The target is a DUF732 domain-containing protein from Mycobacteriaceae.

Target sequence: MMVKKTWTAVLIASAAALTFATPAHADPDSDFARELHTYGIYGQKDFNAWIGKIACKRLDRGVDVTAQDSAKFVSDQLLRGSSTEQAYQFLGAAMNYYCPDKRVLLTQ

Starting nanobody, numbered sequentially along the chain: QLQLVESGGGLVQAGGSMRLSCAASGTIPLFSMGWHRQAPGKQRELVAKILAFVTTYDDSVKGRFTISRDNTKNTVYLQMNSLKVEDTAVYYCAAGTGFGLSFDYWGQGTQVTVSS

Here is the predicted structure of the unmutated complex.
């Protein structure tokens, strides 16, 4: 409980004016990779970003129609032994960064 | 703010069935929903969850419990069959807007008591 008001939280709030204290995120590919790591999905940042952008493009063009079709495409790009859950985590994160209008497909 | 309201708990004999419901108020997209339980003197444990369309169950309930979701009503269900005395606990609904393992929203809990 005491840790929730930690000095770290205060630092985050107080550092907005410094050039290097709280750098603005200008690179969604790095944010995407960081999120993927929290799901145990590793690999090269640029390759994963490229796959995420392709997944969005396939949905936009109607090559994939359902979230399940898109997750199958993603699953085929992941390391052998990756779970179905990880394919959806990858897809959801990719949608967040590259095609947020498609997120509704994951809640239907 | 999102609120989760559980219903359906109560007393049931061992071997019986019970269905829990949890309705989420609001229109926030929920990518994950699930059920946890806490028996007296024990830590809260995951029972079942849905992340997108993927269901996950604790080994102790596989084959007996089924989680399902009705997105048109923003409601998650837990069908509990072949209930055992060890299933006795307070059952909590949980939901999250992220794809991780953590849940951001919790219900108040509903008591399930299985008598022998």
């Amino acid at each position: 409980m005491m840790v929730k008001k930690t000095w770290t939280a205060v630092l985050i709030a107080s550092a907005a004016a410094l050039t290097f204290a709280t750098p603005a995120h200008a690179d969604p590919d790095s944010d995407f990779a960081r999120e993927l790591h929290t799901y145990g999905i590793y690999g090269q940042k640029d390759f994963n970003a490229w796959i995420g952008k392709i997944a969005c493009k396939r949905l936009d063009r109607g090559v994939d129609v359902t979230a399940q079709d898109s997750a199958k495409f993603v699953s085929d790009q992941l390391l052998r032994g990756s779970s179905t859950e990880q394919a959806y985590q990858f897809l959801g994160a990719a949608m967040n960064y590259y095609c947020p209008d498609k997120r509704v497909l994951l809640t239907q | 703010q999102l609120q989760l309201v559980e219903s359906g708990g109560g007393l049931v004999q061992a071997g019986g069935s019970m269905r829990l419901s949890c309705a989420a108020s609001g229109t926030i997209p929920l990518f994950s929903m699930g059920w946890h339980r806490q028996a007296p003197g024990k830590q809260r444990e995951l029972v079942a969850k849905i992340l997108a369309f993927v269901t996950t169950y604790d080994d102790s309930v596989k084959g007996r419990f089924t989680i399902s979701r009705d997105n048109t009503k923003n409601t998650v269900y837990l069908q509990m069959n072949s209930l055992k005395v060890e299933d006795t606990a307070v059952y909590y609904c949980a939901a999250g807007t992220g794809f991780g393992l953590s849940f951001d929203y919790w219900g108040q809990g509903t008591q399930v008591t299985v008598s022998s």

All structures here are computed models, and the effects on binding are predictions that no experiment has tested.

The first candidate carries F53G in the nanobody's CDR2 and ranks worse than the starting design. F53 lies against target residues Q68, Y88, L106 and Q108, and with glycine in its place the complex cannot be modeled reliably. Glycine both removes a broad nonpolar surface and loosens the backbone, and either could contribute. The starting design remains the template, the best design so far and the one on which the next substitution is made.

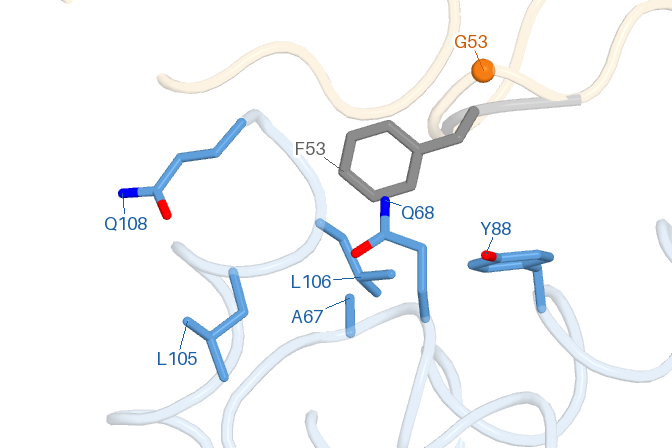
F53G, with the old side chain in gray, the new residue in orange and target residues, including Q68, Y88, L106 and Q108, in blue. Only one of the repeated predictions is pictured each time, with dashes for its possible hydrogen bonds; only those that persist from model to model count as bonds in the text.

With P29H in CDR1, computed binding goes down sharply. The proline only grazes target T107, yet the histidine variant has no dependable placement on the target. So little contact is at stake that the cause may lie within the nanobody, where proline restricts the backbone and could help set the shape of the loop.

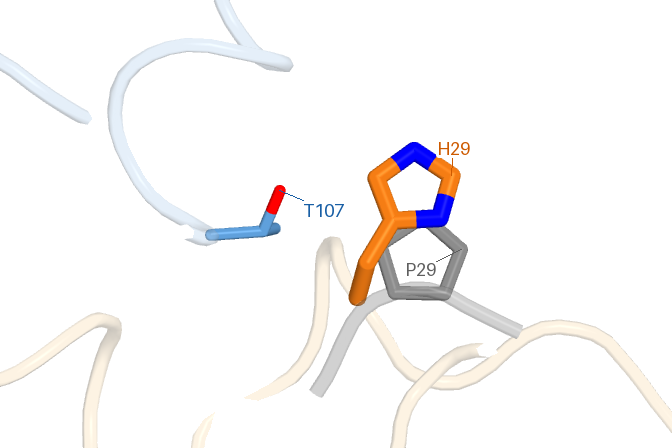
P29H beside target T107.

P29N, at the same position, also ranks far worse. Asparagine is smaller than histidine, but again the light touch on target T107 gives way to an uncertain binding geometry. A similar result from two different side chains suggests that the loss of proline itself matters, and the template keeps P29.

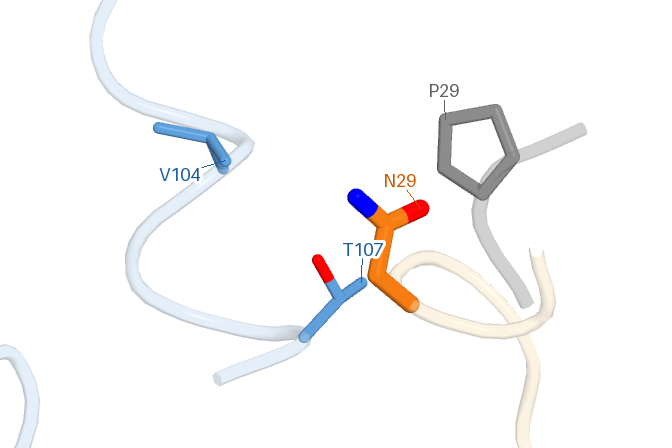
P29N laid onto the template's pose, with target V104 and T107.

A52I in CDR2 is expected to enhance affinity greatly. Alanine reaches only target Y88, whereas isoleucine touches both Y88 and L106. The larger, branched side chain probably fills space between the aromatic ring and the leucine, shielding nonpolar surface from water. This candidate becomes the template.

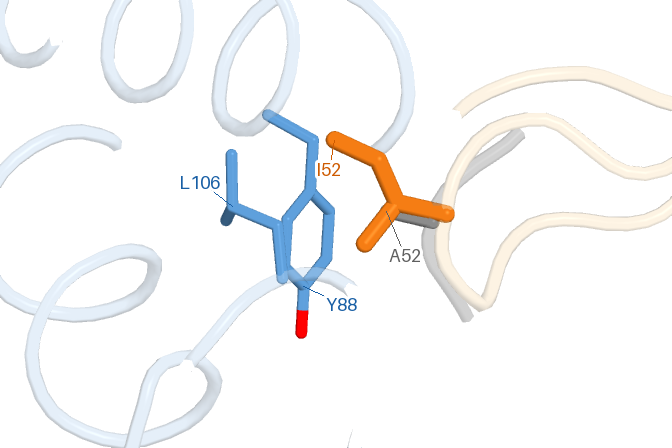
A52I with target Y88 and L106.

F53G, now made alongside I52, ranks far worse than the new template. The phenylalanine's contacts with target Q68, Y88, L106 and Q108 disappear, and glycine forms no lasting ones of its own. The added bulk at binder position 52 evidently does not make the neighboring side chain dispensable.

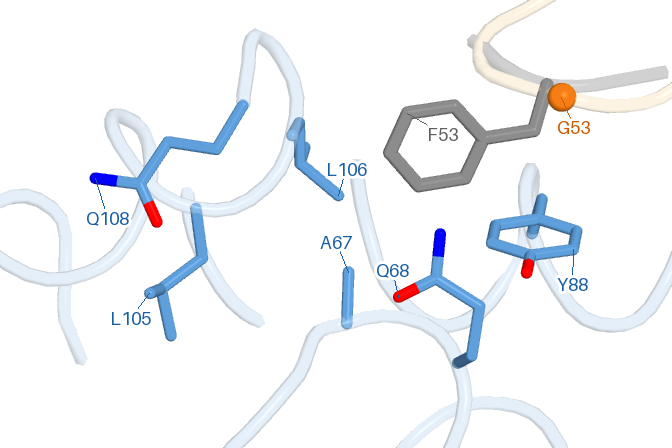
F53G in the I52 background, with target residues including Q68, Y88, L106 and Q108.

The I52M candidate is expected to be a much weaker binder. Methionine still meets target Y88 and L106, but its neighbors suffer: binder L51 loses target E85 and Q89, and binder F53 loses target Q108. A long, flexible chain may seat CDR2 differently from the compact isoleucine, even though both are hydrophobic. I52 stays.

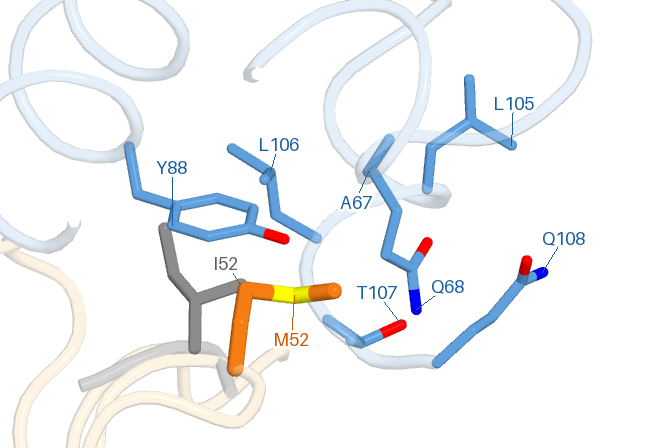
I52M with nearby target residues, among them Y88, L106 and Q108.

In CDR3, F99W lowers computed binding by a wide margin. F99 rests against target Y39, Q89, G92 and L106, and its backbone forms a hydrogen bond with Q89. The tryptophan variant yields no trustworthy arrangement of the two proteins. A plausible reading is that the space over target G92 accommodates a phenyl ring but not the larger indole.

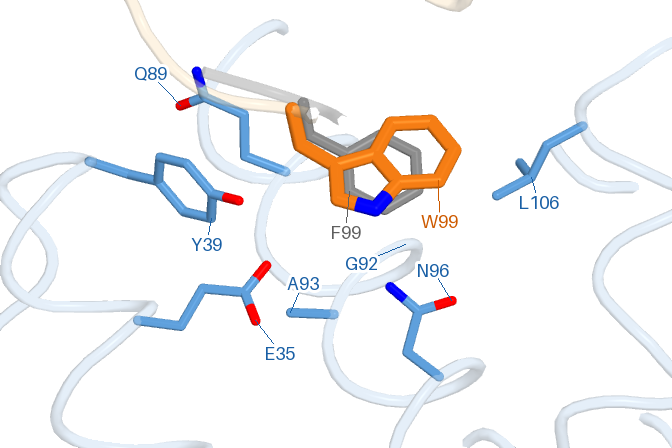
F99W amid target residues including Y39, Q89, G92 and L106.

One residue along, G100S ranks far below the template. Glycine makes only glancing contact with target Y39 and Q89, and with serine the nanobody's position becomes uncertain. The contacts offer little explanation, although the loop may need a backbone conformation, or a closeness of approach, that a side chain hinders.

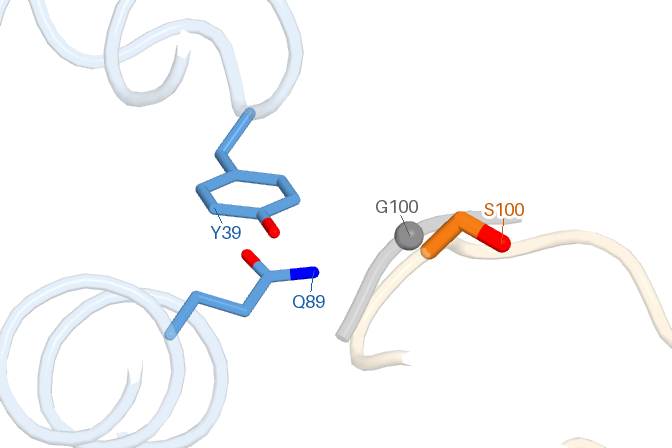
G100S near target Y39 and Q89.

Computed binding goes up with F31Y in CDR1. Phenylalanine contacts target R103, L106 and T107, while tyrosine keeps L106 and T107 and shows no new hydrogen bond, so the contacts do not account for the gain. The hydroxyl may simply suit partly polar surroundings while the ring preserves the packing. Y31 joins I52 in the template.

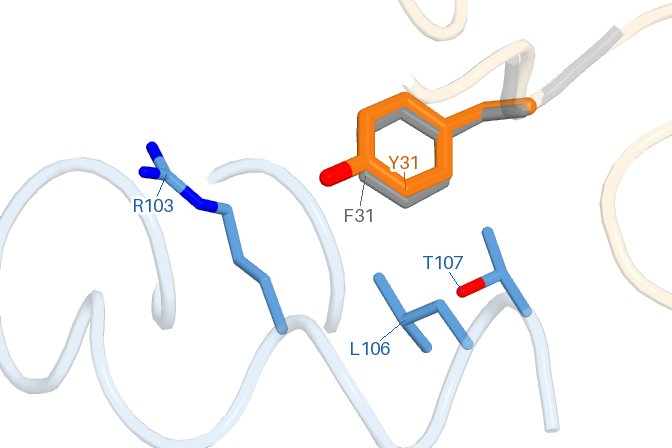
F31Y with target R103, L106 and T107.

F53W is expected to reduce affinity. Tryptophan retains the phenylalanine's contacts with target Q68, Y88 and L106, but trades Q108 for A67. The larger ring system appears to fit this patch less comfortably, a reminder that more hydrophobic surface helps only where the shapes agree. The template retains F53.

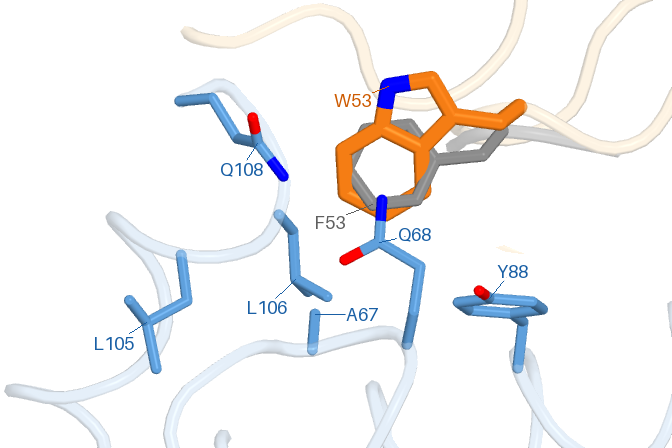
F53W with target residues including A67, Q68, Y88, L106 and Q108.

The candidate bearing L51F in CDR2 ranks better. Leucine lies against target E85 and Q89, and phenylalanine keeps both while also reaching Y88. In CDR3, binder L101 now meets E85 and Q89 as well. The aromatic ring may help the two loops form a more continuous surface along this target helix. F51 is carried forward with Y31 and I52.

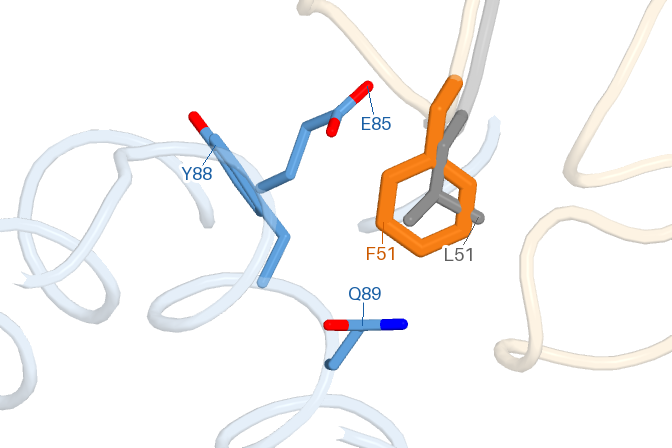
L51F with target E85, Y88 and Q89.

T97S in CDR3 leaves computed binding essentially unchanged. Neither threonine nor serine makes persistent contact with the target. The substitution keeps the hydroxyl and removes only a methyl group, which seems to matter little to the loop. With nothing gained, the template keeps T97.

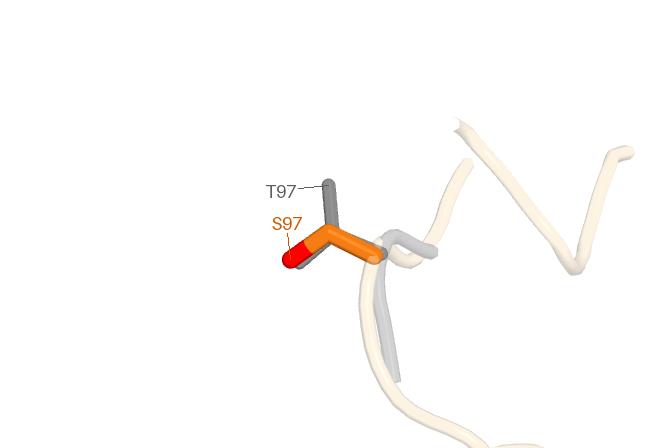
T97S, with no target residue close enough to be drawn.

K49G in CDR2 gives a candidate expected to be a weaker binder. Lysine forms a salt bridge with target E85, and glycine offers nothing in its place. Binder F53 also loses target L106, and binder L101 loses E85 and Q89, although binder F99 gains target N96. The charge pair may therefore help hold the surrounding packing in register, besides supplying an attraction of its own.

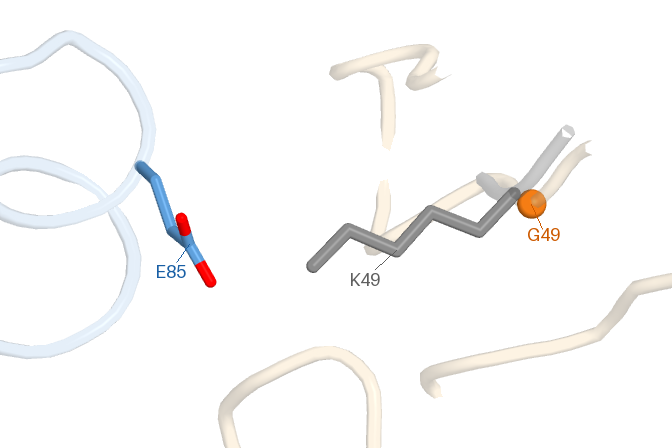
K49G beside target E85.

I52T ranks below the template. Threonine is branched like isoleucine and still touches target Y88 and L106, though binder F99 loses its packing against target Q89. The smaller side chain brings a hydroxyl to a largely nonpolar spot, where shedding water is probably poorly repaid. Taken with alanine and methionine, it suggests that size, shape and hydrophobicity all count at this position.

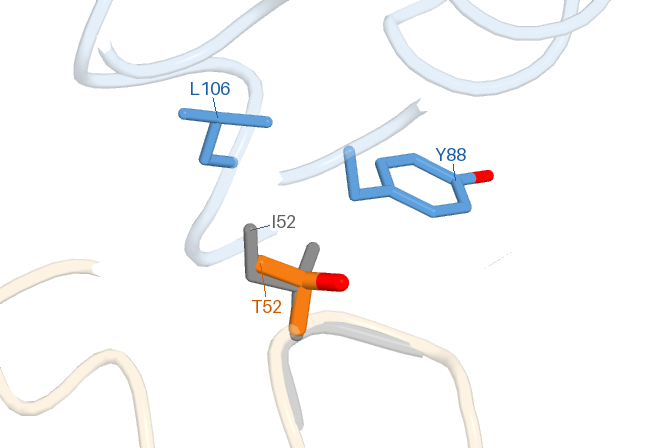
I52T with target Y88 and L106.

The charge reversal K49D sends computed binding down steeply. The salt bridge to target E85 is gone, the nanobody shifts on the target, and the aspartate pairs with target R61 instead. Repulsion from E85 is a likely cause of the move, and would explain why aspartate costs more than glycine. The new salt bridge does not make up for the change, and K49 stays.

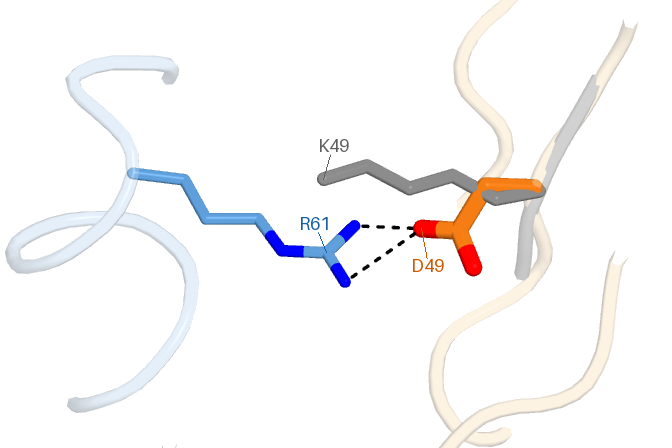
K49D with target R61, the old binder laid onto the new pose.

Y31G is expected to reduce affinity substantially. Without the ring, this position no longer holds contact with target L106 and T107. The effect extends into CDR2, where binder K49 loses its salt bridge to target E85 and binder F51 parts from target Y88. An aromatic residue here seems to brace the interface well beyond its immediate neighbors.

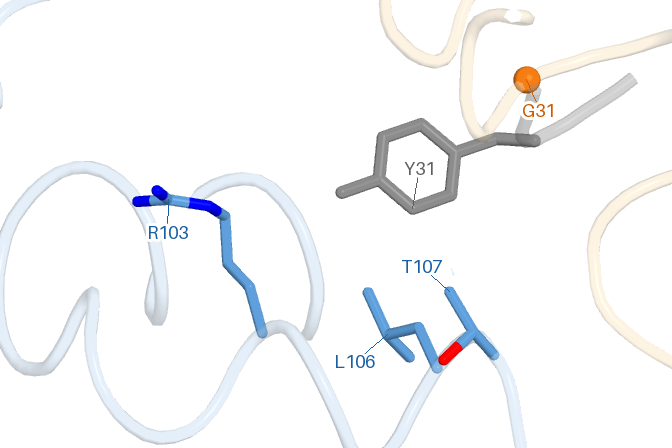
Y31G with target R103, L106 and T107.

F99P ranks far worse than the template. Proline keeps target Y39 and G92 and the backbone hydrogen bond to Q89, but gives up packing against Q89 and L106. Binder F53 also loses target L106, and binder L101 loses target Q89. Hydrogen bonds appear from binder Y31 to target N96 and from the binder's G100 backbone to target Y39, and binder N71 touches target Q108. These additions apparently cannot replace the surface that the phenyl ring buries.

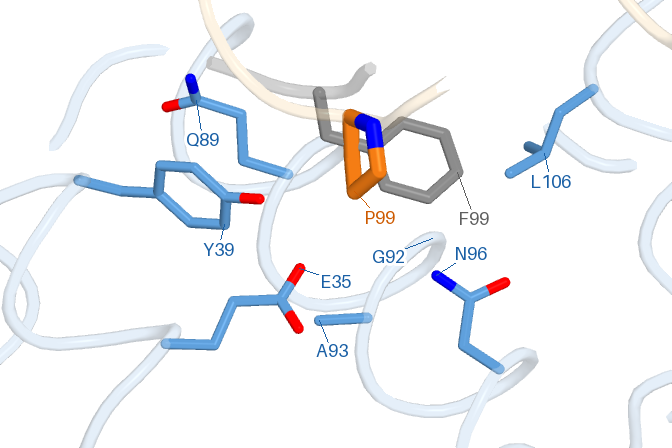
F99P among target residues including Y39, Q89, G92, N96 and L106.

With V54A in CDR2, the candidate ranks about level with the template. Alanine touches the same target residues as valine: T84, E85 and Y88. Binder T56 gains a hydrogen bond to target E85 and binder F53 reaches target A67, while binder F99 loses its packing against target Q89. Either valine's extra methyl groups contribute little or these adjustments offset their loss. V54 is retained.

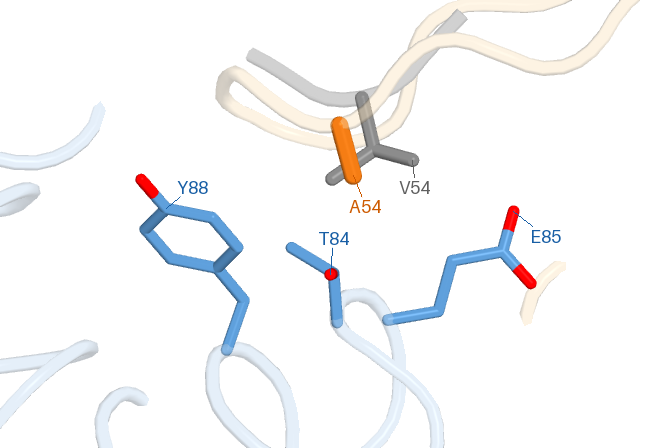
V54A with target T84, E85 and Y88.

F53L makes no appreciable difference to computed binding. Leucine keeps the contacts with target Q68 and Y88 and lets go of L106 and Q108. Since glycine and tryptophan both rank worse, this position seems to call for a hydrophobic side chain of intermediate size, which need not be aromatic. The template is unchanged.

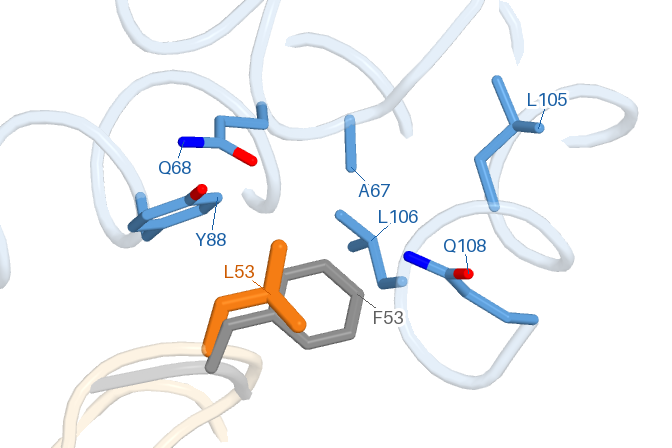
F53L with target residues including Q68, Y88, L106 and Q108.

The best design overall is F31Y+L51F+A52I. It ranks far better than the starting nanobody, and its interface is predicted with confidence.

Final sequence: QLQLVESGGGLVQAGGSMRLSCAASGTIPLYSMGWHRQAPGKQRELVAKIFIFVTTYDDSVKGRFTISRDNTKNTVYLQMNSLKVEDTAVYYCAAGTGFGLSFDYWGQGTQVTVSS

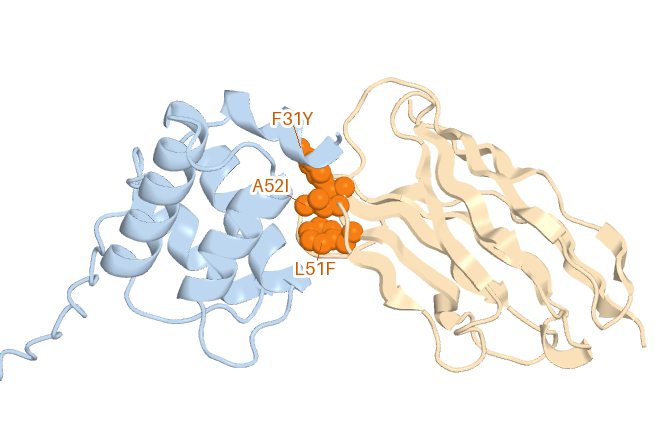
The whole final complex, with the target in pale blue, the binder in pale orange and the side chains of F31Y+L51F+A52I as orange spheres.

Against this target, the predictions favor closely fitted hydrophobic side chains around target Y88, Q89 and L106, supported by a positive charge opposite target E85. The binder's CDR2 carries much of the interface. K49 supplies the salt bridge, phenylalanine at 51 spans target E85, Y88 and Q89, and isoleucine at 52, the source of the largest predicted gain, links target Y88 and L106. Binder position 53 accepts phenylalanine or leucine, and position 54 valine or alanine.

Outside CDR2, the models favor an aromatic residue at binder position 31, preferably tyrosine, against target L106 and T107, and phenylalanine at binder position 99 against target Y39, Q89, G92 and L106. Binder L101 adds packing on target E85 and Q89, and framework N71 forms a hydrogen bond to the backbone of target T107, though neither is varied in these candidates. Binder P29 and G100 are best kept despite their slight contacts, probably for the sake of loop shape.

The predictions disfavor removing or reversing the charge at binder position 49, stripping the side chain from 31 or 53, and enlarging 53 or 99 to tryptophan. They also count against proline at 99, and against replacing I52 with a smaller, more polar or more flexible residue, even one that touches the same parts of the target.